A phenylalanine on a strand near the N terminus stood out in the site studied on bacterial thiol peroxidase, a surface otherwise made largely of loops. An 86-residue helical minibinder was mutated against this site, and each trial was compared with the best design so far, the incumbent. All structures were modelled, so every effect on binding is a prediction and not a measurement.

Target sequence: MKVTFQGNPLTLKGTQVKVGDTAPDFTVVDNDLNPFKLSNTKGKRVFLTVPSLDTPVCDTEVRKFNQEAVKLGENVTIYTISMDLPFAQGRWCGGAGIDRVKTLSDYKDREFGDNYGVYINELGLLSRAVFVVDENNKVVYVEYLDEITDEPNYEKALEALK

Starting binder: SAEEDARFLEFVLFLFSRLIARRGGFDYDRVYEEFEDLFRRLFEALGGDIERFRRVMSELFARALRGASIEELRQYIEEKIREARQ

Here is the predicted structure of the unmutated complex.
């Protein structure tokens, strides 16, 4: 399994998931340095992986998902996961009219990258992917972006929330 | 659009700078600052042609992944700027 940057292959680490899998558990770090575990969450959850929220491309992606999540109602939370440090993510959140996105950092133990197969070895960053996990902890949508500079299919991802 | 092109240039610059810094020997911020100017000048020299810029970036990254030195990578971009202006 591979991701490309402008056609140049990069090395993905970990194990990718597929629709129908039980979502692998993970622990990541929230903006307050508290552990965040999948097993401690409920409902339908969207996980977006991005290389960094500090880039305009990733910033735009997350803002688009937030806008669409607002249209779906108040029960939708989008978790954005990157290798950014929690302090950087906190600054990003503080500067935004973003109300449906929670930022999480995989920097400490790389569990999300390993368990979902999105860690890019050459960059030390997560590739771009979208996962939707239902109330029963089943993966109901997966999109791994083959080219890191392409955008996800926002419409298909959000259809999985309906 | 001009906005999409600008976002693409910044994303490419980020990924390139991260790749170089992770190889070792260079600070991310210094690589970013140096190549930010080079990428901007290249894009301008190409007349804002994003597809030509993408092709140069593809070869630049291939060279970086093969271990080309920072000086070799800089010289490659400077050569492409000169070619575009001729």
């Amino acid at each position: 399994m591979k991701v490309t940057f402008q056609g140049n292959p990069l090395t993905l680490k970990g194990t990718q998931v597929k629709v129908g899998d039980t979502a692998p558990d993970f622990t990541v770090v929230d903006n307050d340095l508290n552990p965040f575990k999948l097993s401690n969450t409920k409902g339908k959850r969207v996980f977006l992986t991005v290389p960094s929220l500090d880039t305009p491309v990733c910033d735009t992606e997350v803002r688009k998902f937030n806008q669409e999540a607002v249209k779906l109602g108040e029960n939708v939370t989008i978790y954005t996961i990157s290798m950014d440090l929690p302090f950087a993510q906190g600054r990003w959140c503080g500067g935004a009219g973003i109300d449906r996105v929670k930022t999480l950092s995989d920097y400490k133990d790389r569990e999300f990258g390993d368990n979902y197969g999105v860690y890019i070895n050459e960059l030390g960053l997560l590739s771009r992917a979208v996962f939707v996990v239902d109330e029963n902890n089943k993966v109901v949508y997966v999109e791994y972006l083959d080219e890191i500079t392409d955008e996800p299919n926002y419409e298909k991802a959000l259809e999985a929330l309906k | 659009s001009a906005e999409e092109d600008a976002r693409f240039l910044e994303f490419v610059l980020f990924l390139f700078s991260r790749l170089i810094a992770r190889r070792g020997g260079f600070d991310y911020d210094r690589v970013y600052e140096e190549f930010e100017d080079l990428f901007r000048r290249l894009f301008e020299a190409l007349g804002g042609d994003i597809e030509r810029f993408r092709r140069v970036m593809s070869e630049l990254f291939a060279r970086a992944l093969r271990g080309a030195s920072i000086e070799e990578l800089r010289q490659y971009i400077e050569e492409k700027i000169r070619e575009a202006r001729q």

Target residues are marked as such, and all others are the binder's. At the start, helix 1 laid F8 against target Q6 and T149, and F11 among target P51, T55, V57, C58, I148 and T149. Farther along, R18 and R22 hydrogen-bonded to the target loop spanning Y119 to L125. Helix 3 met target F5, Q6, N8 and L10.

Trial 1 introduced R7L, F14H, R18I and L19M, and in silico affinity declined sharply from the start. F14 had rested against target S52, T55 and L125, whereas the more polar histidine only grazed target S52 and D84. I18 still met target L123 and L125, but its hydrocarbon side chain could not replace the arginine's hydrogen bonds to the target backbone. L7 loosened from target P56, while M19 kept target L123. Any of these losses may have contributed.

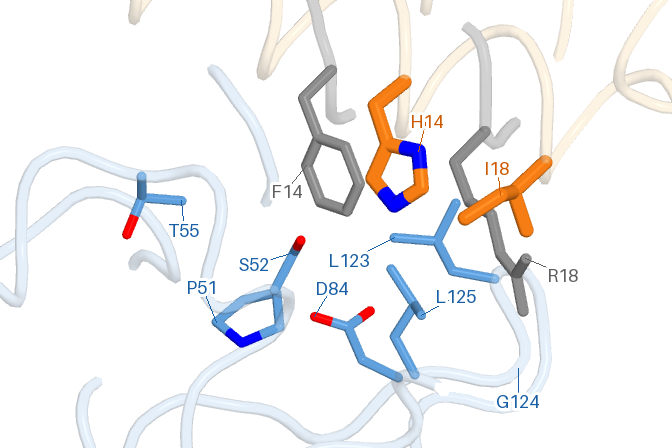
R18I and F14H, with old side chains in gray and new ones in orange, near target S52, D84, L123 and L125 in blue. In every panel, a dashed line is a polar contact in that particular model; the description keeps to bonds found in a majority of the models.

Trial 2 carried R7E, E10Y, R54K and A62G, and the binder was now predicted to engage the target more readily. E7 retained the contact with target P56 and added a hydrogen bond to target T60, whose hydroxyl suits a carboxylate. Y10 touched target P56 more lightly than E10 had, and positions 54 and 62 stayed marginal. The new bond was a plausible cause, though not an isolated one. All four mutations were kept.

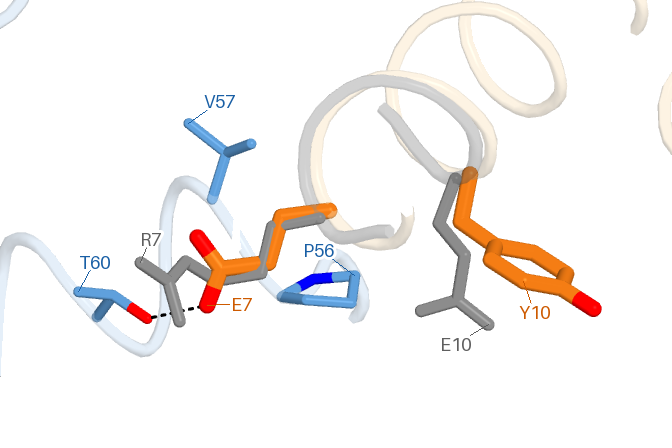
R7E and E10Y beside target P56, V57 and T60.

In trial 3, E3R, V12A, M57I and E59Q improved predicted binding. The branched, nonpolar I57 settled against the ring of target F5, which methionine had only brushed. A12 still reached that ring, F8 joined it, and S58 gained a hydrogen bond to target N8. Positions 3 and 59 made no lasting contact, so better enclosure of target F5 was the likeliest explanation. This variant became the incumbent.

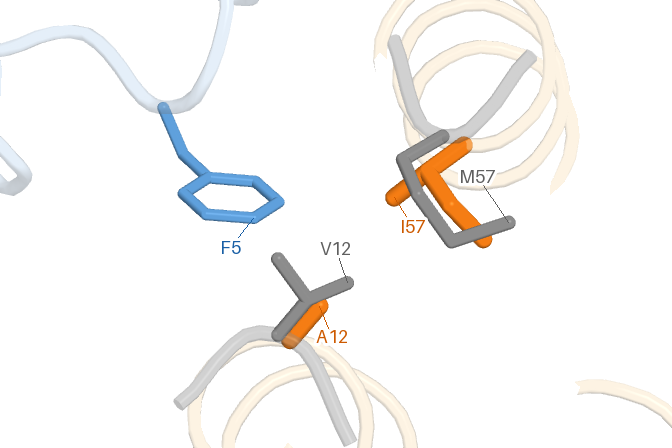
V12A and M57I around target F5.

When trial 4 applied F8Y, F11I, L15I and K54Y, computed binding went down. Although only a hydroxyl larger, Y8 lost hold of target F5, Q6 and T149. I11 merely skimmed target T55, where phenylalanine had spanned the loops bearing target P51 and I148. I15 traded target I148 for target L123, and Y54 leaned on target Q6, apparently too little to offset the lost aromatic contacts.

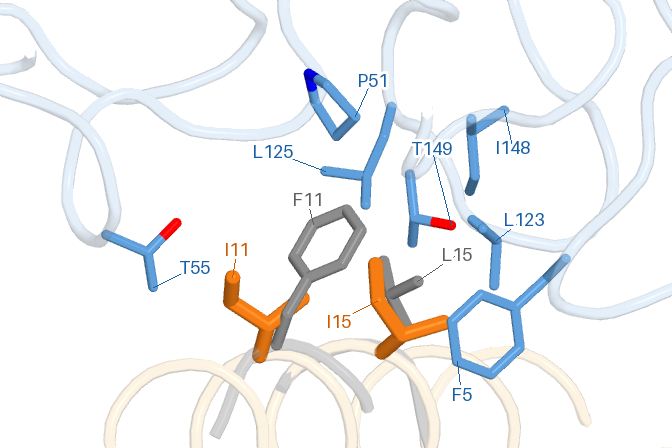
F11I and L15I among target F5, P51, T55, L123 and I148.

Trial 5 combined L15Q, L19F, R22F and F61A, and the prediction was, in short, far worse. L15 and F61 had both lain against target F5, and R22 had hydrogen-bonded to target Y119 and N121. The variant could not be placed reliably, so its contacts were unknown. Stripping nonpolar cover and polar anchoring together may have left too little to hold it.

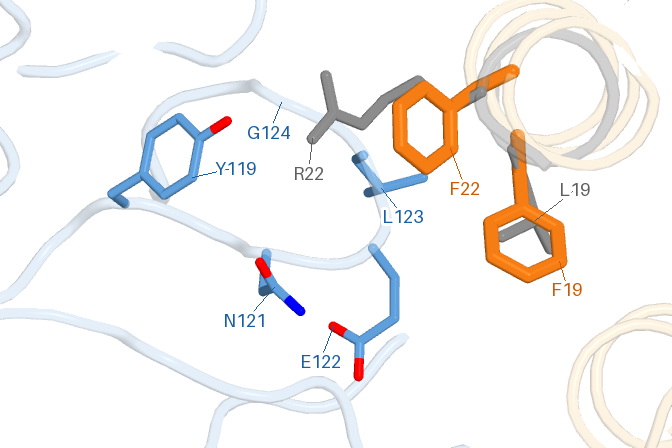
R22F and L19F, overlaid on the earlier design's pose, near target Y119, N121, E122 and L123.

In trial 6, F14M, R41E, G47D and S58G seemed favorable to modelled binding. The flexible M14 kept target S52 and T55 but released target L125. Of the serine's hydrogen bonds, G58 retained only the one from its backbone to target N8, and E41 and D47 had no stable target contact. Elsewhere, E7 shifted from target P56 to target V57, while R3 and E7 approached like charges on target R63 and D59, respectively. These contacts did not explain the gain. All four mutations were carried forward.

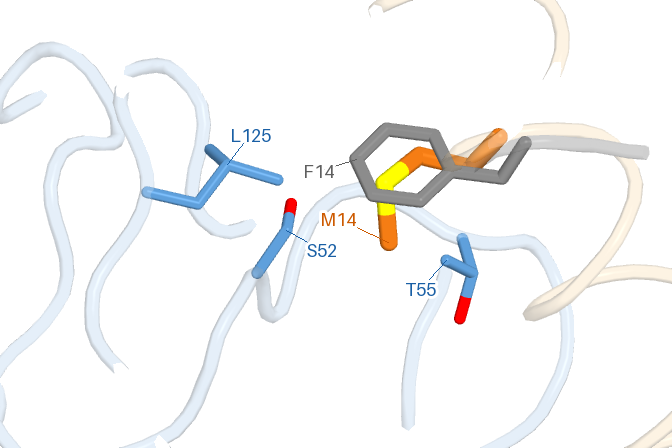
F14M beside target S52, T55 and L125.

With F8M, Y10I, F11Q and R22H in trial 7, in silico affinity fell far below the incumbent's. Q11 hydrogen-bonded to target R128 but gave up target F5, P51 and I148, suggesting that a polar bond was poor compensation for a buried ring. M8 lost target T149, I10 loosened from target P56, and the shorter H22 bonded to the backbone of target N121 but no longer to that of target E122.

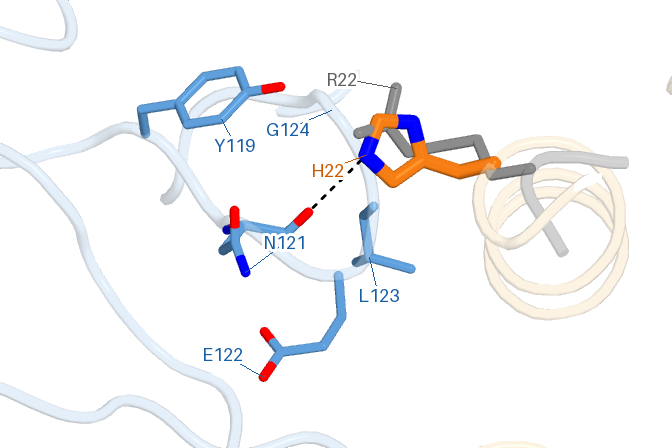
R22H beside target N121, E122, L123 and G124.

Trial 8 brought Y10R, M14V, R22S and K54T, and the binder was expected to bind far less readily. Serine was evidently too short to reproduce the bonds from R22 to the backbone of target N121 and E122. V14 made only glancing contact where methionine had covered target S52 and T55. R10 gained a bond to the backbone of target D54, and T54 met target Q6, without rescuing the variant.

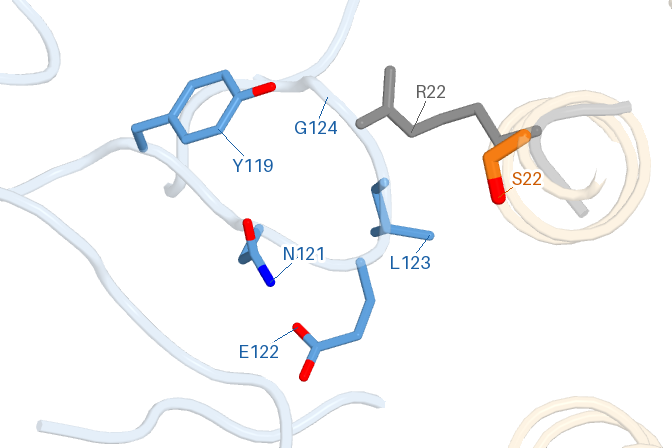
R22S near target N121, E122, L123 and G124.

In trial 9, A12S, L15P, R18I and K54N greatly weakened predicted binding. S12 drew back from target F5, yet P15 and I18 kept their predecessors' partners and N54 met target Q6. These modest changes explained little. Proline lacks a backbone amide hydrogen and may have strained helix 1, along which E7 lost target V57 and D59.

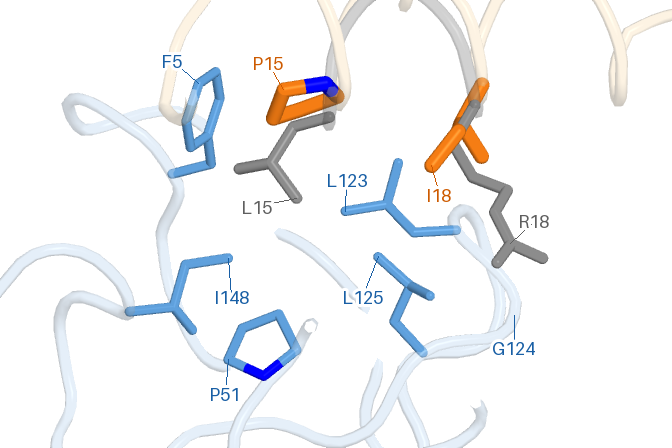
L15P and R18I among target F5, L123 and L125.

Once R3K, E7Y, F8M and F11L were applied in trial 10, computed binding dropped steeply. M8 and L11 each retained only target T149, and both they and A12 lost target F5. Y7 exchanged the hydrogen bonds to target T60 for one to target R128, while K3 moved away from target R63. Thinning of the aromatic cluster probably outweighed any relief of charge repulsion.

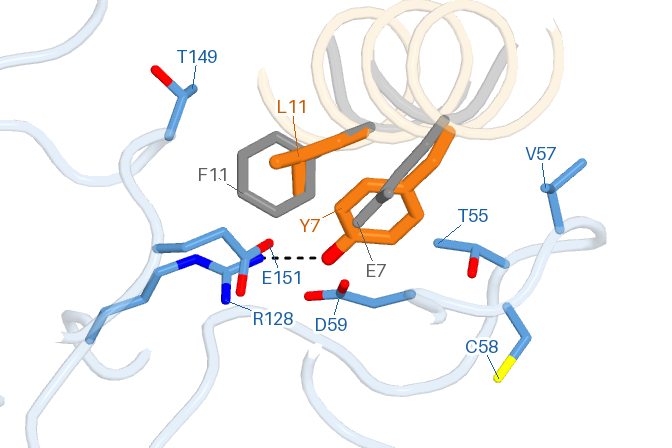
E7Y and F11L near target V57, D59, R128 and T149.

For trial 11, with F8L, L15I, L19I and L65I, the predicted verdict was much worse. Every replacement was nonpolar, and I15 and I19 kept their predecessors' contacts and added others. However, L8 lost target F5, and I65 only skirted target N8 and P9, whereas leucine had rested on target N8, L10 and E122. Side-chain shape and reach therefore appeared to matter beyond hydrophobicity alone.

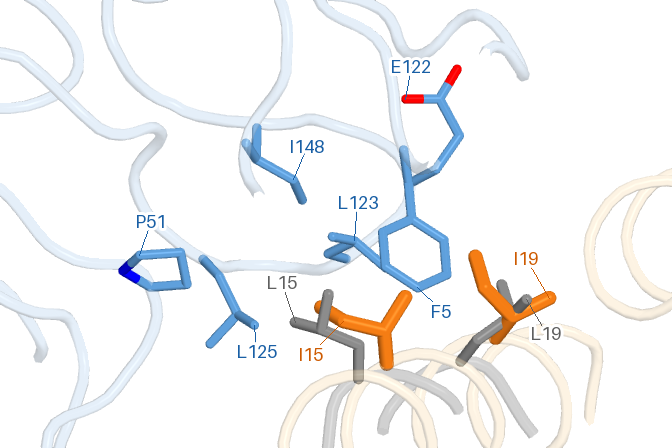
L15I and L19I beside target F5, E122 and L123.

Placed in the incumbent in trial 12, R3Y, R18K, R22D and L65Y appeared strongly unfavorable to modelled binding. Y3 removed the like-charge pairing with target R63 and bonded to the backbone of target C58, and K18 bonded to that of target L123. Against this, Y65 lost target N8 and L10, and D22 forfeited the arginine's hydrogen bonds. A short carboxylate cannot donate to backbone carbonyls, and target E122 may also have repelled it.

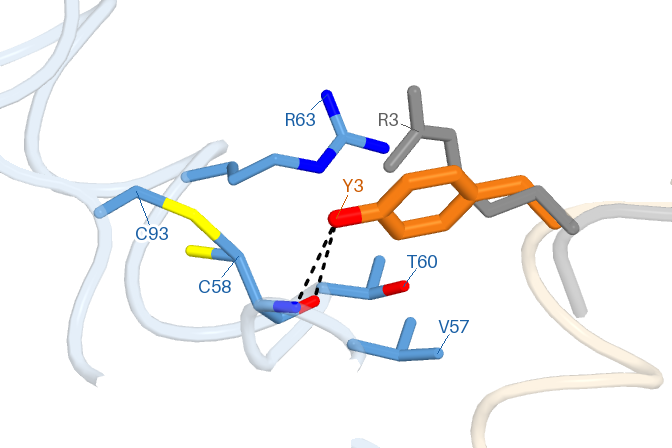
R3Y near target V57, C58, T60 and R63.

Trial 13 tested F8M, L15R, R18E and Y32Q, and in silico affinity declined steeply. No dependable binding arrangement emerged. In the incumbent, F8 and L15 had covered target F5, R18 had lain along target L123 and L125, and Y32 had scarcely reached target P56. A charge at the nonpolar position 15 was one plausible cause, and the charge reversal at position 18 another.

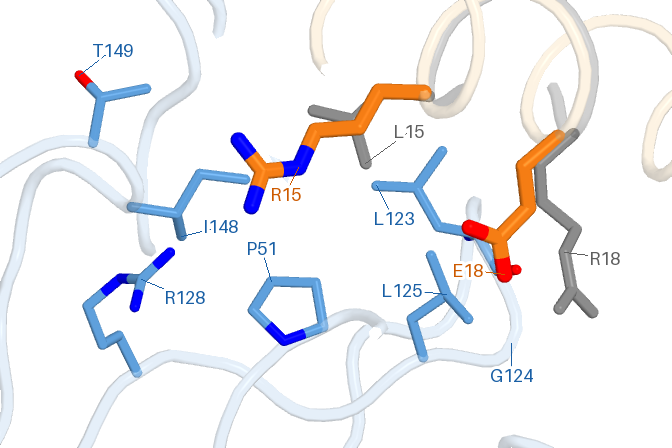
L15R and R18E, overlaid on the earlier design's pose, near target L123, L125, R128 and I148.

Bearing M14F, L19A, R23K and E51K, the trial 14 binder was predicted to bind less readily. The restored F14 regained target L125, and F11 recovered target T55 and V57. The small A19 hardly reached target L123, which leucine had covered, and neither lysine contacted the target steadily. As in trial 6, the design with M14 came out ahead, although here the trimming of L19 could equally have been responsible.

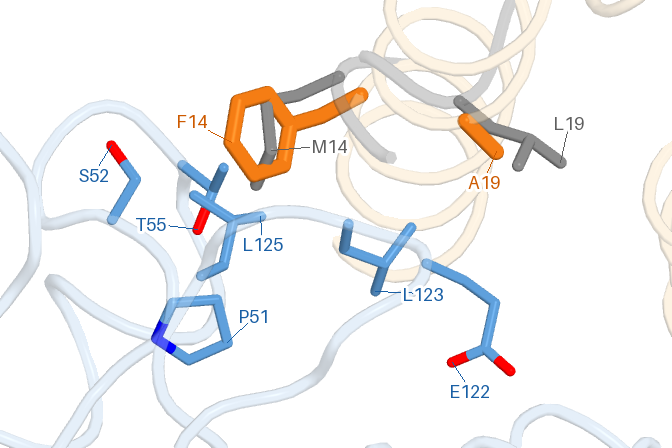
M14F and L19A among target S52, T55, L123 and L125.

In trial 15, A6E, E7S, F11L and I57W severely weakened computed binding. S7 kept a hydrogen bond to target T60 but lost target V57 and D59. L11 just brushed target R128 and T149, while E6 remained peripheral. W57 and A12 both lost target F5, perhaps because tryptophan was too bulky for the space isoleucine had filled.

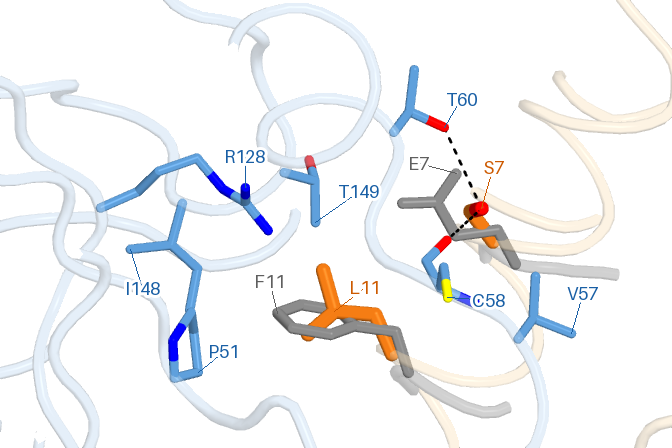
E7S and F11L near target V57, T60, R128 and T149.

When trial 16 applied E7F, Y10N, L15V and F61I, predicted binding went far down. F7 lay against target P56, but its ring could not reproduce the glutamate's hydrogen bonds to target T60. N10 left target P56, and I61 lost target L123, which V15 picked up. R18 gained bonds to the target backbone, but these apparently did not make up for the losses.

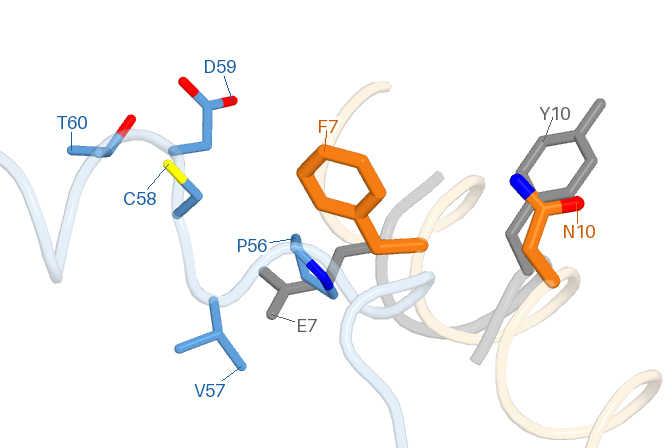
E7F and Y10N beside target P56, V57, D59 and T60.

In trial 17, Y10F, F11E, A12F and M14Y seemed highly unfavorable to modelled binding. F10 kept target P56, and F12 and Y14 broadened their contacts. E11 formed a salt bridge with target R128 but abandoned target F5, P51, I148 and T149. As with glutamine earlier, pairing with that arginine appeared not to repay the loss of a ring among largely nonpolar neighbors.

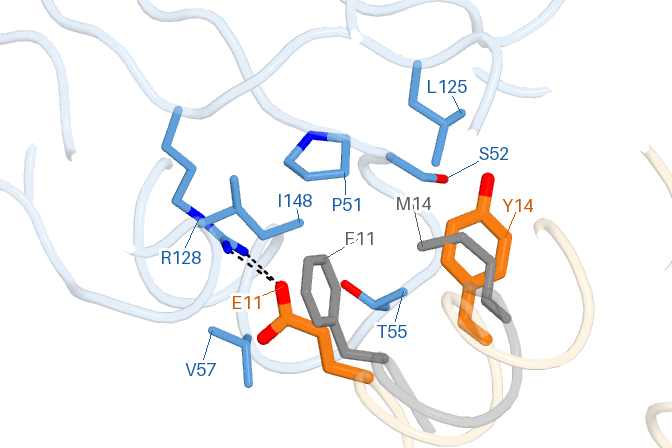
F11E and M14Y among target P51, S52, V57, L125 and R128.

The trial 6 design was thus the best overall, with far better predicted binding than the start and a confidently modelled interface. It carried E3R, R7E, E10Y, V12A, F14M, R41E, G47D, R54K, M57I, S58G, E59Q and A62G.

Final binder: SAREDAEFLYFALMLFSRLIARRGGFDYDRVYEEFEDLFRELFEALDGDIERFKRVIGQLFGRALRGASIEELRQYIEEKIREARQ

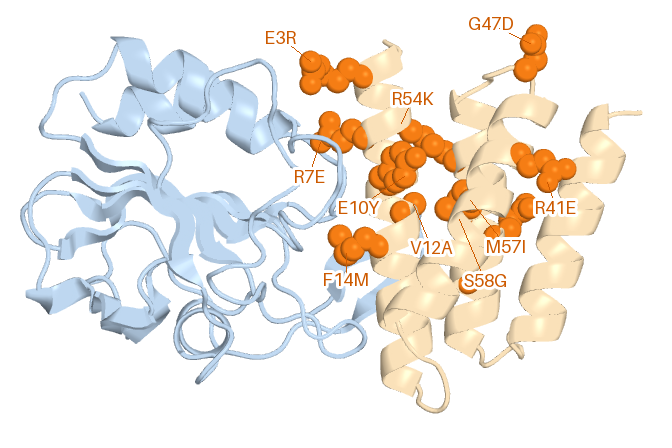
The final complex, with the target in pale blue, the binder in pale orange and side chains that differ from the start as orange spheres.

Because mutations always came in groups, the preferences at single positions remained inferences. The predictions favored a close-fitting nonpolar cluster around target F5, built from F8, F11, A12, L15, I57 and F61, with F11 also reaching target P51, I148 and T149. On one flank they favored glutamate at position 7, hydrogen-bonded to target T60, with Y10 on target P56 and M14 on target S52 and T55. On the other they favored a long hydrogen-bond donor, R22, for the backbone of target N121 and E122, with R18 and L19 covering target L123 and L65 resting on target N8 and L10.

The predictions disfavored every set that replaced F8, F11, L15, R18 or R22, even conservatively. The choices to avoid included aliphatic or polar residues at position 11, proline or a charge at 15, short or acidic side chains at 22, and tryptophan at 57. New polar bonds to target R128 never rescued a design that had given up its aromatic contacts.